# Edits to an antibody Fv directed at an archaeal HIT family protein

The surface covered by this antibody Fv combines a helix near the C-terminus of the target, the short tail beyond it, and a neighbouring stretch from near the N-terminus. The target is a HIT family protein from a Candidatus Bathyarchaeota archaeon, and the site is rich in charged and polar side chains. All structures and effects on binding described here are computed predictions, and nothing has been measured.

Target sequence: MKEACFMTGQCTFCRLAKKEAPASYIYEDKEVAAFLDMKPINEGHTLVIPKNHYENIYEIPEEEVAHLFRIVKKVTYAVKKGVNAEGISIIQNNERAAGQVVFHLHVHIIPRFWKPKSCRPREICESSELDTVAAKIRQFV

Starting Fv: VH: EVQLQQSGAELVRPGALVKLSCKASGFTFTRLLIHWVKQRPEQGLEWIGWILPRNGDTIYDPRFRGKASITADTSSNTAYLQLSSLTSEDAAVYYCATLLYTYGGRFEYWGQGTTLTVSA VL: DIQMTQSPSSLFASLGGKVTITCKASQDVSNILAWFQHKPGKGPRLLIHYVDKLQPGIPSRFSGSGSGRDYSFSISNLEPEDIATYYCLQEFRGFTFGGGTKLEIK

In silico complex, binder last:
């Protein structure tokens, strides 16, 4: 029996999609949500997820993954402009061997800078900081 | 419980400058996000801007650029709203508030308001 | 700038009745929309965030709905304490209050 089906109610990203956990949201529609990572690599590190629970790219229907990446493109522009990123990495990992640790499909949009920002990488950021960054990004969505 | 204590009522002349204060207690000041809101009876509520006290970052509504200046003093746990070149249109009640996203709700506290009167 | 058009500007209703207030945004606000109650002599009070999520302690007779540009707020089983001015607030791009709706109960 696959673990993912029985853990959807405990999945952090499913809870975020249902507004049952805190997040600094950037974009939302019927199928997709985008919000800031609480442990960002760099300021503006954003996650884009399908609202329906799919573990990885193999499980998501073609039409839903197409829409997901349309939104990834839109949000990438907004993130780049909102934090004045000098580059953007887009990463989507599938399975543990590729570095996936949360088994709800998610796309990382990671701002890159020649000189790191003052935010301490991979530490939990305060809600007040995340809210201000999300507001800057939403200006360009 | 967070408290936002605002300074008392102000009576000022047209063209003058005023600085309103909002002192926070009951929570770590640098973890707050402080908003200022203007309220006039016939124009309703208007958002002025916010400040992140941790680093002093501000964002203003375009209608208040050049009119309002928001600052914070982390040593006194106090945020300030400075209004310049006062006119009768600046006469209002001014609120400070903190609004953050949290689990199951939104972290929300308001000051009691400060009445500003501008008299010729 | 995002404009919020709130309707109606005032309402008269009966105790126990139901009212509905609407806000239309000038552009899609991605459900980052809240509803506030404001009574004279007090600061505003947040009732609903994210369109339809009630704040803790807010009675279930308050409700919200909508998406995109079009949002609604309703109060059922009206009580005398509901006399107030109500505002929508979009937080998607900047912060914009609707013009407000003054509710009076007869």
């Amino acid at each position: 029996m696959k673990e993912a089906c029985f853990m959807t109610g405990q999945c952090t990203f499913c809870r975020l999609a249902k507004k049952e956990a805190p997040a600094s949201y950037i974009y939302e529609d019927k199928e997709v949500a985008a919000f800031l990572d609480m442990k960002p690599i760099n300021e503006g590190h954003t996650l884009v997820i399908p609202k329906n629970h799919y573990e990885n790219i193999y499980e998501i229907p073609e039409e839903e993954v197409a829409h997901l990446f349309r939104i990834v493109k839109k949000v990438t522009y907004a993130v780049k402009k909102g934090v004045n990123a000098e580059g953007i990495s887009i990463i989507q990992n599938n399975e543990r061997a590729a570095g996936q640790v949360v088994f709800h499909l998610h796309v990382h949009i990671i701002p890159r800078f020649w000189k790191p920002k003052s935010c301490r990488p991979r530490e939990i950021c305060e809600s007040s900081e995340l809210d201000t960054v999300a507001a800057k990004i939403r200006q360009f969505v | 419980e967070v408290q936002l204590q605002q300074s008392g009522a102000e009576l000022v002349r047209p063209g003058a400058l005023v600085k309103l204060s909002c002192k926070a207690s009951g929570f770590t000041f640098t973890r707050l996000l402080i908003h200022w809101v203007k309220q006039r009876p016939e124009q309703g509520l208007e958002w002025i801007g916010w400040i992140l006290p941790r680093n002093g970052d501000t964002i203003y509504d375009p209608r208040f650029r050049g009119k309002a200046s928001i600052t914070a003093d982390t040593s006194s746990n106090t945020a300030y709203l400075q209004l310049s070149s006062l006119t009768s249109e600046d006469a209002a009640v001014y609120y400070c508030a903190t609004l953050l996203y949290t689990y199951g709700g939104r972290f929300e506290y308001w000051g009691q308001g400060t009445t500003l009167t501008v008299s010729a | 700038d995002i404009q919020m058009t709130q309707s109606p500007s005032s309402l008269f209703a009966s105790l126990g009745g139901k009212v509905t207030i609407t806000c239309k945004a000038s552009q899609d606000v991605s459900n980052i929309l809240a509803w506030f109650q404001h009574k004279p002599g007090k600061g505003p009070r947040l009732l609903i965030h994210y369109v339809d999520k009630l704040q803790p302690g807010i009675p279930s007779r308050f409700s919200g709905s909508g998406s995109g540009r079009d949002y609604s707020f309703s109060i059922s089983n009206l009580e005398p304490e509901d006399i107030a001015t109500y505002y929508c607030l979009q937080e998607f791009r900047g912060f914009t209050f609707g013009g407000g709706t003054k509710l009076e109960i007869k």

Residues are numbered sequentially along each chain, not by an antibody scheme. In the starting model, the heavy chain lies along the target from Glu126 to Lys136, while the light chain covers target Lys19, Ala23 and Tyr25 and the end of the chain from Arg138 to Val141. Each mutant is made from, and compared with, the best design so far, called the parent.

(1) Heavy-chain Arg31→Asn/light-chain Phe92→Tyr comes out behind in the prediction. In the parent, Arg31 of CDR-H1 forms a salt bridge with target Glu126 and hydrogen-bonds through its backbone to target Ser128. Phe92 of CDR-L3 rests against target Arg138 and Val141, with a backbone hydrogen bond to Arg138. Asparagine is short and uncharged, so it cannot keep the salt bridge, and tyrosine brings a hydroxyl to a partly nonpolar contact. The mutant cannot be placed reliably on the target, and either edit could be responsible.

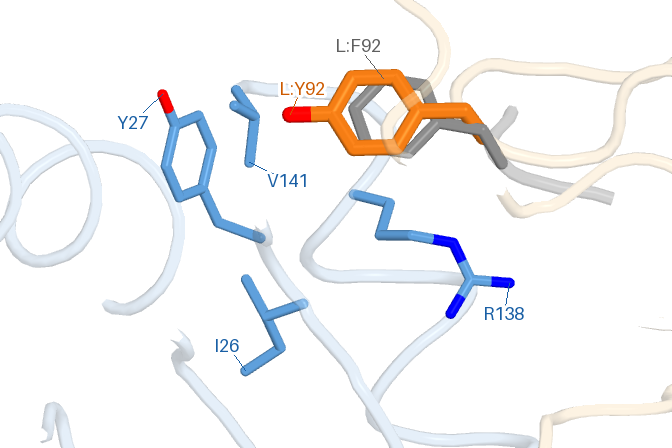
Light-chain Phe92→Tyr is shown with the old side chain in gray, the new one in orange, and target Ile26, Tyr27, Arg138 and Val141 in blue. Throughout, dashed lines are the polar contacts of just the one model drawn; the text goes by what most predictions agree on, which may be fewer bonds.

(2) With heavy-chain Leu33→Phe/light-chain Tyr50→Lys, the modelled interaction gets weaker. Leu33 of CDR-H1 touches target Ser128 in the parent. Tyr50 of CDR-L2 lies against target Lys19 and Tyr25 and hydrogen-bonds to the backbone of target Ala23. Phenylalanine may crowd the helix, while lysine gives up the aromatic ring and could put a positive charge beside Lys19. Both explanations are tentative, because the edits come together and the mutant has no dependable binding geometry.

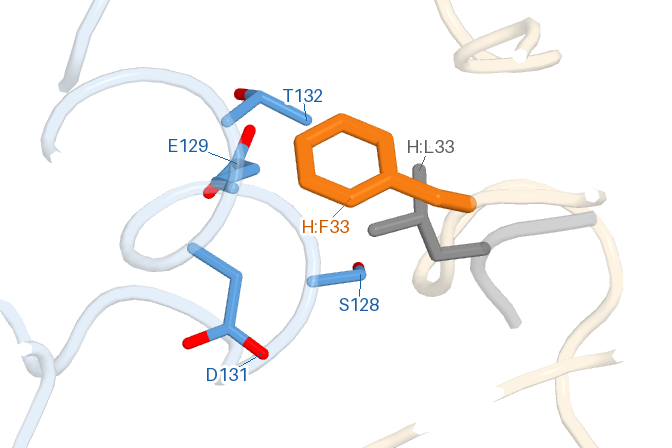
Heavy-chain Leu33→Phe is overlaid on the parent's pose, with target Ser128, Glu129, Asp131 and Thr132.

(3) Light-chain Tyr50→Gln/Phe92→Tyr is predicted to impair binding. Glutamine can form hydrogen bonds but lacks the broad face that Tyr50 presents to target Lys19 and Tyr25. The second edit again alters the ring next to target Arg138 and Val141. The new contacts are too uncertain to describe, and the two effects cannot be separated.

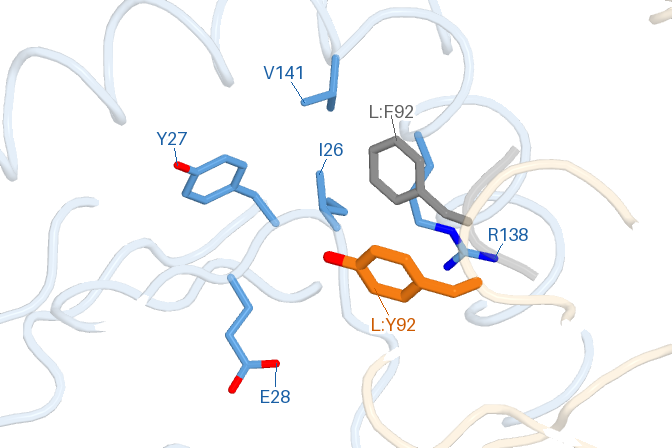
Light-chain Phe92→Tyr appears with target Ile26, Tyr27, Glu28, Arg138 and Val141.

(4) Heavy-chain Leu52→Gln is predicted to diminish binding, so the starting Fv remains the parent. Leu52 of CDR-H2 sits against target Ser128 and Glu129, whereas the mutant settles into no convincing position. Glutamine is similar in size but polar, which suggests that a nonpolar side chain fits better against this face of the helix.

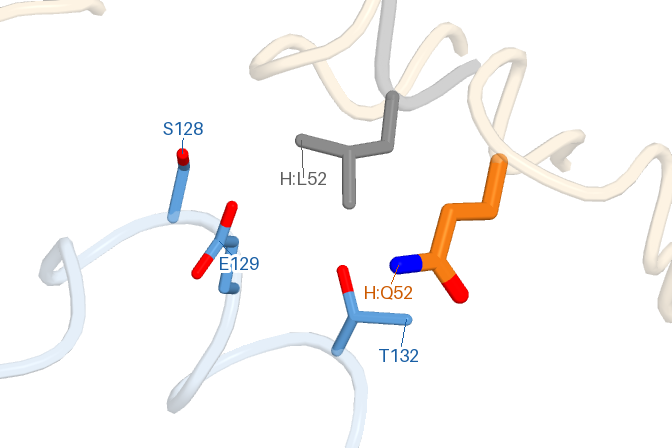
Heavy-chain Leu52→Gln is drawn with target Ser128, Glu129 and Thr132.

(5) Heavy-chain Tyr101→Arg is predicted to boost binding greatly, and this mutant becomes the parent. Tyr101 of CDR-H3 engages target Asp131 only through a backbone hydrogen bond. Arginine forms a salt bridge with that aspartate and also hydrogen-bonds to the backbone of target Ala23. Its long, positively charged side chain thus links the helix to the N-terminal stretch. This probably accounts for the gain, which comes despite the loss of a hydrogen bond from light-chain Arg93 to the backbone of target Arg138.

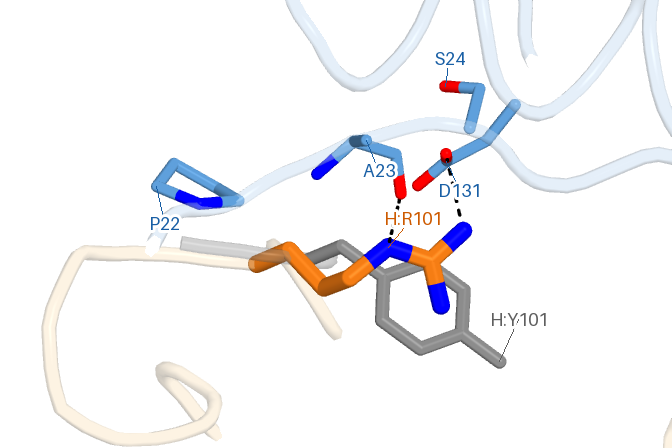
Heavy-chain Tyr101→Arg is shown with target Pro22, Ala23, Ser24 and Asp131.

(6) Heavy-chain Leu52→Gln, made on the new parent, comes out far behind in the prediction. Leucine here leans on target Glu129, while glutamine only grazes target Ser128, Glu129 and Thr132. The amide appears to give up packing without gaining a steady hydrogen bond in return.

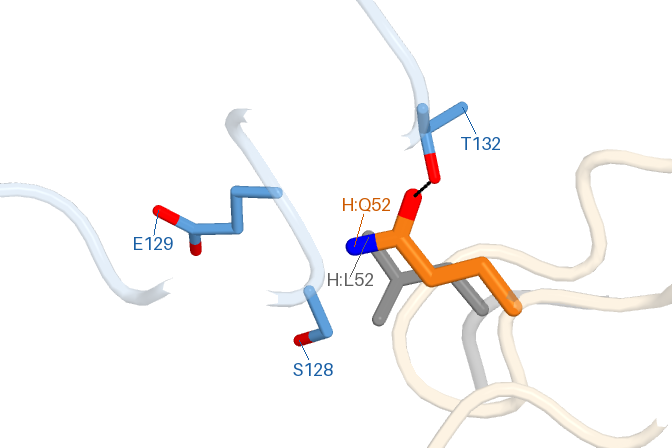
Target Ser128, Glu129 and Thr132 are shown around heavy-chain Leu52→Gln.

(7) With heavy-chain Asp57→Lys/light-chain Phe92→His, the modelled interaction gets much weaker. Asp57 of CDR-H2 forms a salt bridge with target Lys136 in the parent, so reversing its charge could turn attraction into repulsion. Histidine offers target Arg138 and Val141 a smaller, more polar ring than phenylalanine does. No trustworthy arrangement of the complex emerges, and the share of each edit is unknown.

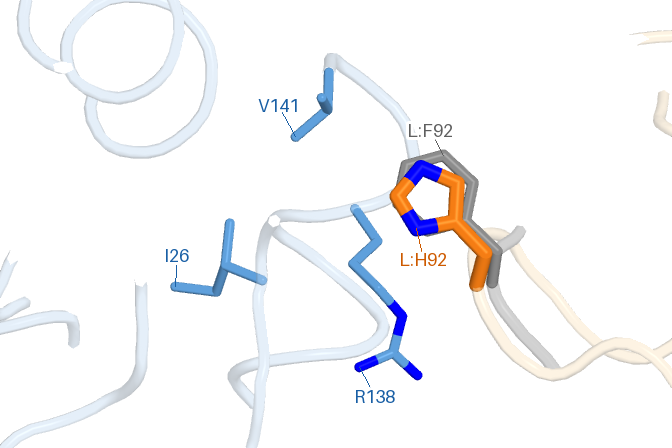
Light-chain Phe92→His is overlaid on the parent's pose, with target Ile26, Arg138 and Val141.

(8) Heavy-chain Leu32→Asp is predicted to impair binding severely. Leu32 of CDR-H1 has no persistent contact with the target in this parent, and the mutant's placement is uncertain, so contacts do not explain the result. A carboxylate might unsettle the loop or be poorly tolerated near the acidic start of the target helix.

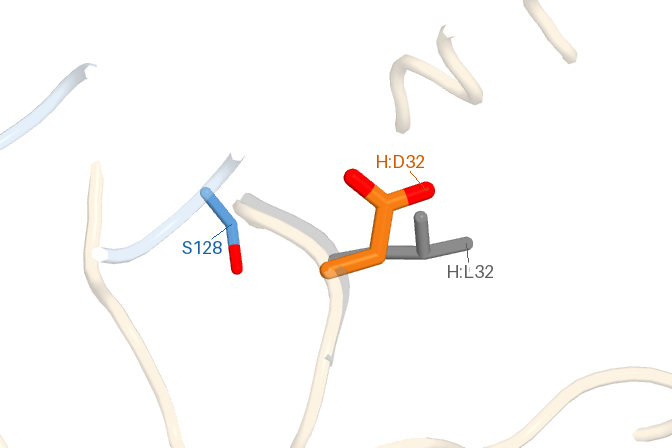
Heavy-chain Leu32→Asp is drawn with target Ser128.

(9) Light-chain Phe95→Trp comes out ahead in the prediction and is carried forward. Neither ring at this CDR-L3 position keeps contact with the target, but the heavy-chain contacts rearrange. Heavy-chain Arg31 now lies against target Glu129 and makes a backbone hydrogen bond to target Thr132, and heavy-chain Leu32 meets target Ser128. Salt bridges from heavy-chain Arg31, Arg54 and Asp57 to target Glu126, Glu129 and Lys136, respectively, disappear. The larger ring may act indirectly, by changing how the two variable domains sit on the helix.

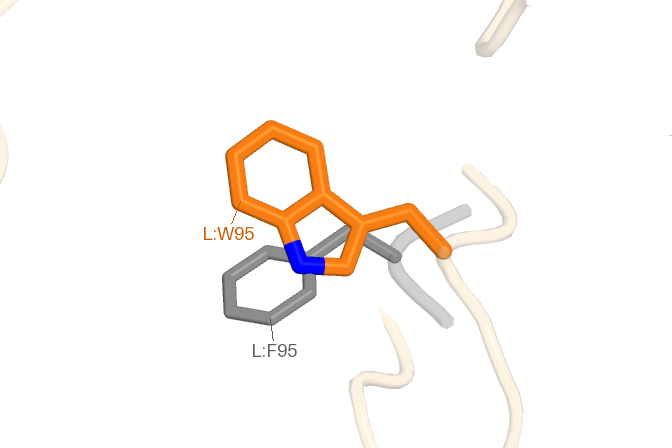
Light-chain Phe95→Trp is shown with no target residue close enough to be drawn.

(10) On the Trp95 parent, heavy-chain Leu32→Asp is predicted to diminish binding. Aspartate replaces the leucine's packing against target Ser128 with a hydrogen bond to the same residue, and heavy-chain Leu52 loses its contact with target Lys136. The new bond may not repay the lost packing and the cost of drawing a charged group partly out of water.

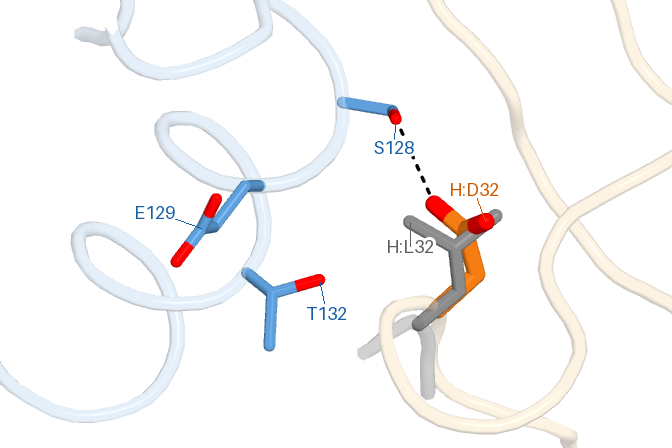
Heavy-chain Leu32→Asp appears with target Ser128, Glu129 and Thr132.

(11) Heavy-chain Phe107→Tyr/light-chain Arg93→Lys is predicted to improve binding, and both edits pass into the parent. Position 107 in CDR-H3 has no lasting target contact with either side chain. In CDR-L3, lysine does what arginine does, resting on target Gln139 and hydrogen-bonding to the backbone of Val141, the target's last residue. Elsewhere, heavy-chain Trp50 gains packing against target Ala135. A small adjustment of fit is plausible, but the contacts do not show which edit matters.

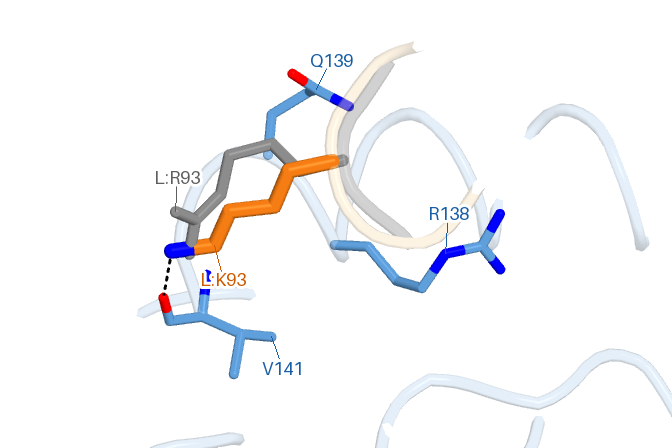
Light-chain Arg93→Lys is shown with target Arg138, Gln139 and Val141.

(12) Heavy-chain Leu32→Asp/Leu52→Gln falls behind the parent in the prediction. Leu32 contacts target Ser128, whereas Asp32 merely brushes target Glu129 and Thr132. Leu52 lies against target Thr132 and Lys136; Gln52 keeps the Lys136 contact and hydrogen-bonds to target Ser128 and Lys136. Heavy-chain Arg101 gains packing on target Asp131, and heavy-chain Arg54 is no longer close to the like charge of Lys136. These apparent gains may be outweighed by lost packing, which includes that of heavy-chain Trp50 on target Ala135 and Gln139.

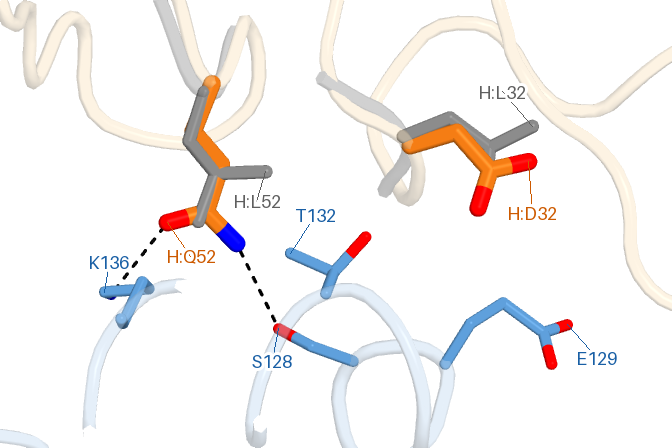
Heavy-chain Leu32→Asp/Leu52→Gln is drawn with target Ser128, Glu129, Thr132 and Lys136.

(13) When heavy-chain Leu32→Asp is made alone on the same parent, the modelled interaction gets weaker. The side chain trades contact with target Ser128 for contact with target Glu129, bringing negative charges together. Heavy-chain Trp50 loses its packing on target Ala135 and Gln139, as does heavy-chain Arg101 on target Ser127. Heavy-chain Arg31 and Arg54 gain hydrogen bonds to the helix and light-chain Lys93 reaches target Arg138, but apparently this does not compensate. Repulsion may contribute here, although removal of the nonpolar leucine is what all the Asp32 mutants share.

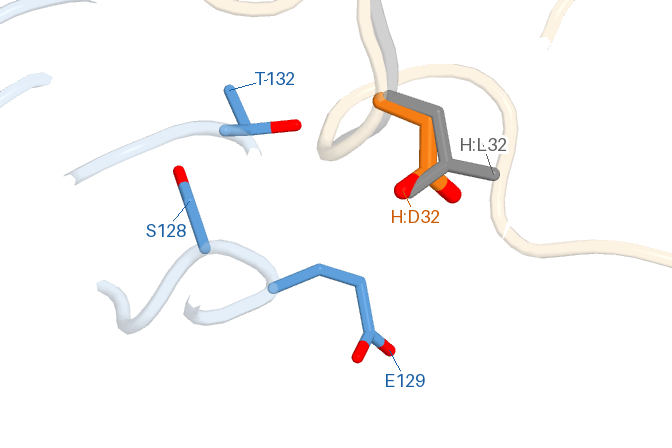
Target Ser128, Glu129 and Thr132 are shown around heavy-chain Leu32→Asp.

(14) Light-chain Lys53→Glu/Gly94→Val is predicted to impair binding. Lys53 of CDR-L2 lies against target Lys19, and glutamate, despite its complementary charge, scarcely reaches that residue. In CDR-L3, Val94 makes a backbone hydrogen bond to target Gln139, which glycine hardly contacts. Heavy-chain Arg101 regains its hydrogen bond to the backbone of target Ala23, but light-chain Ser30 and Asn31 lose their packing on target Tyr27 and Glu28, respectively. A looser fit over the N-terminal stretch may explain the outcome, though neither edit is isolated.

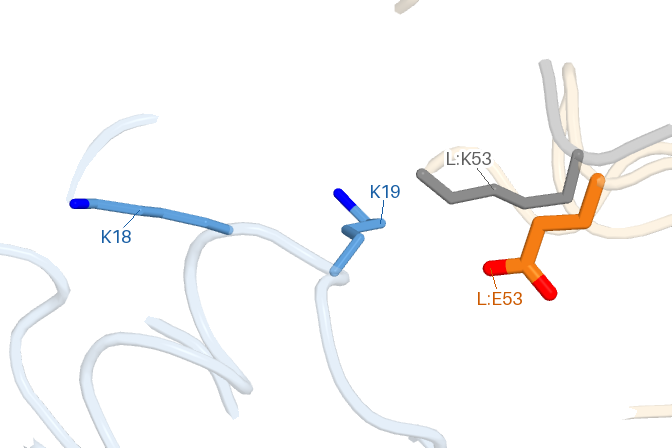
Light-chain Lys53→Glu appears with target Lys18 and Lys19.

(15) Heavy-chain Leu52→Gln, alone on this parent, comes out behind in the prediction. Glutamine keeps the leucine's contact with target Thr132 and exchanges packing on target Lys136 for a hydrogen bond. Salt bridges return between heavy-chain Arg31 and target Glu126 and between heavy-chain Asp57 and target Lys136. However, Arg31 loses its backbone hydrogen bond to Thr132, and heavy-chain Leu32 and Trp50 no longer rest on target Ser128 and Ala135, respectively. Added polar contacts again seem a poor substitute for close packing along the helix.

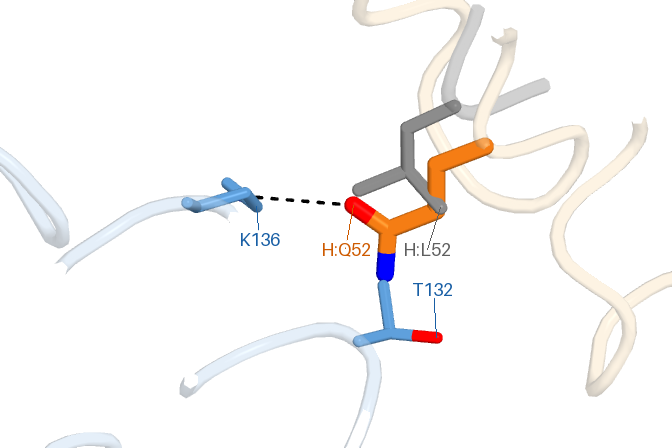
Heavy-chain Leu52→Gln is shown with target Thr132 and Lys136.

The best design overall is mutant 11, which carries heavy-chain Tyr101→Arg/Phe107→Tyr and light-chain Arg93→Lys/Phe95→Trp. It comes out far ahead of the starting Fv in the prediction, and its interface is modelled with moderate confidence.

Final Fv: VH: EVQLQQSGAELVRPGALVKLSCKASGFTFTRLLIHWVKQRPEQGLEWIGWILPRNGDTIYDPRFRGKASITADTSSNTAYLQLSSLTSEDAAVYYCATLLRTYGGRYEYWGQGTTLTVSA VL: DIQMTQSPSSLFASLGGKVTITCKASQDVSNILAWFQHKPGKGPRLLIHYVDKLQPGIPSRFSGSGSGRDYSFSISNLEPEDIATYYCLQEFKGWTFGGGTKLEIK

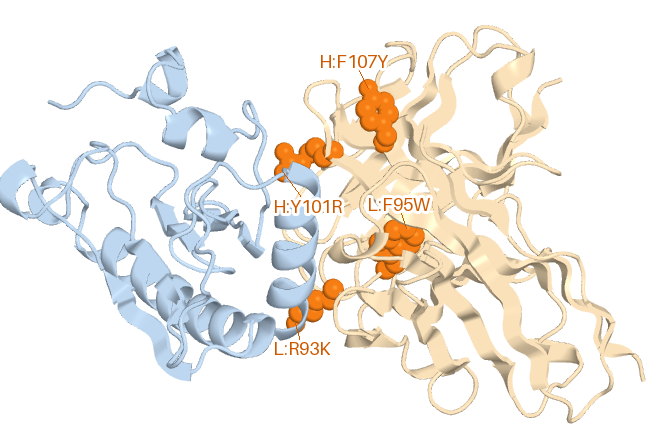
The whole final complex is shown with the target in pale blue, the binder in pale orange, and the side chains that differ from the start as orange spheres.

Against this target, the predictions most clearly favor arginine at heavy-chain 101, where it pairs with target Asp131. Along the rest of the helix they favor nonpolar packing: heavy-chain Leu32 on target Ser128, Leu33 on Thr132, Leu52 on Thr132 and Lys136, and Trp50 on Ala135 and Gln139. Heavy-chain Arg31 and Arg54 add salt bridges to target Glu129 and Glu43, although such pairings shift between models and do not by themselves signal a better design.

In the light chain, the favored design keeps aromatic rings at Tyr50, against target Lys19 and Tyr25, and at Phe92, against target Arg138 and Val141. Light-chain Ser30 and Asn31 hydrogen-bond to target Glu28, and a long basic side chain at light-chain 93 reaches the target's C-terminal residue. Tryptophan is preferred to phenylalanine at light-chain 95, even without direct contact.

The predictions consistently disfavor aspartate at heavy-chain 32 and glutamine at heavy-chain 52, even when these add hydrogen bonds. On the weaker evidence of paired edits, they also favor keeping light-chain Tyr50 and Phe92 and heavy-chain Arg31, avoiding added bulk at heavy-chain 33 and light-chain 94, and avoiding charge reversal at heavy-chain Asp57 and light-chain Lys53.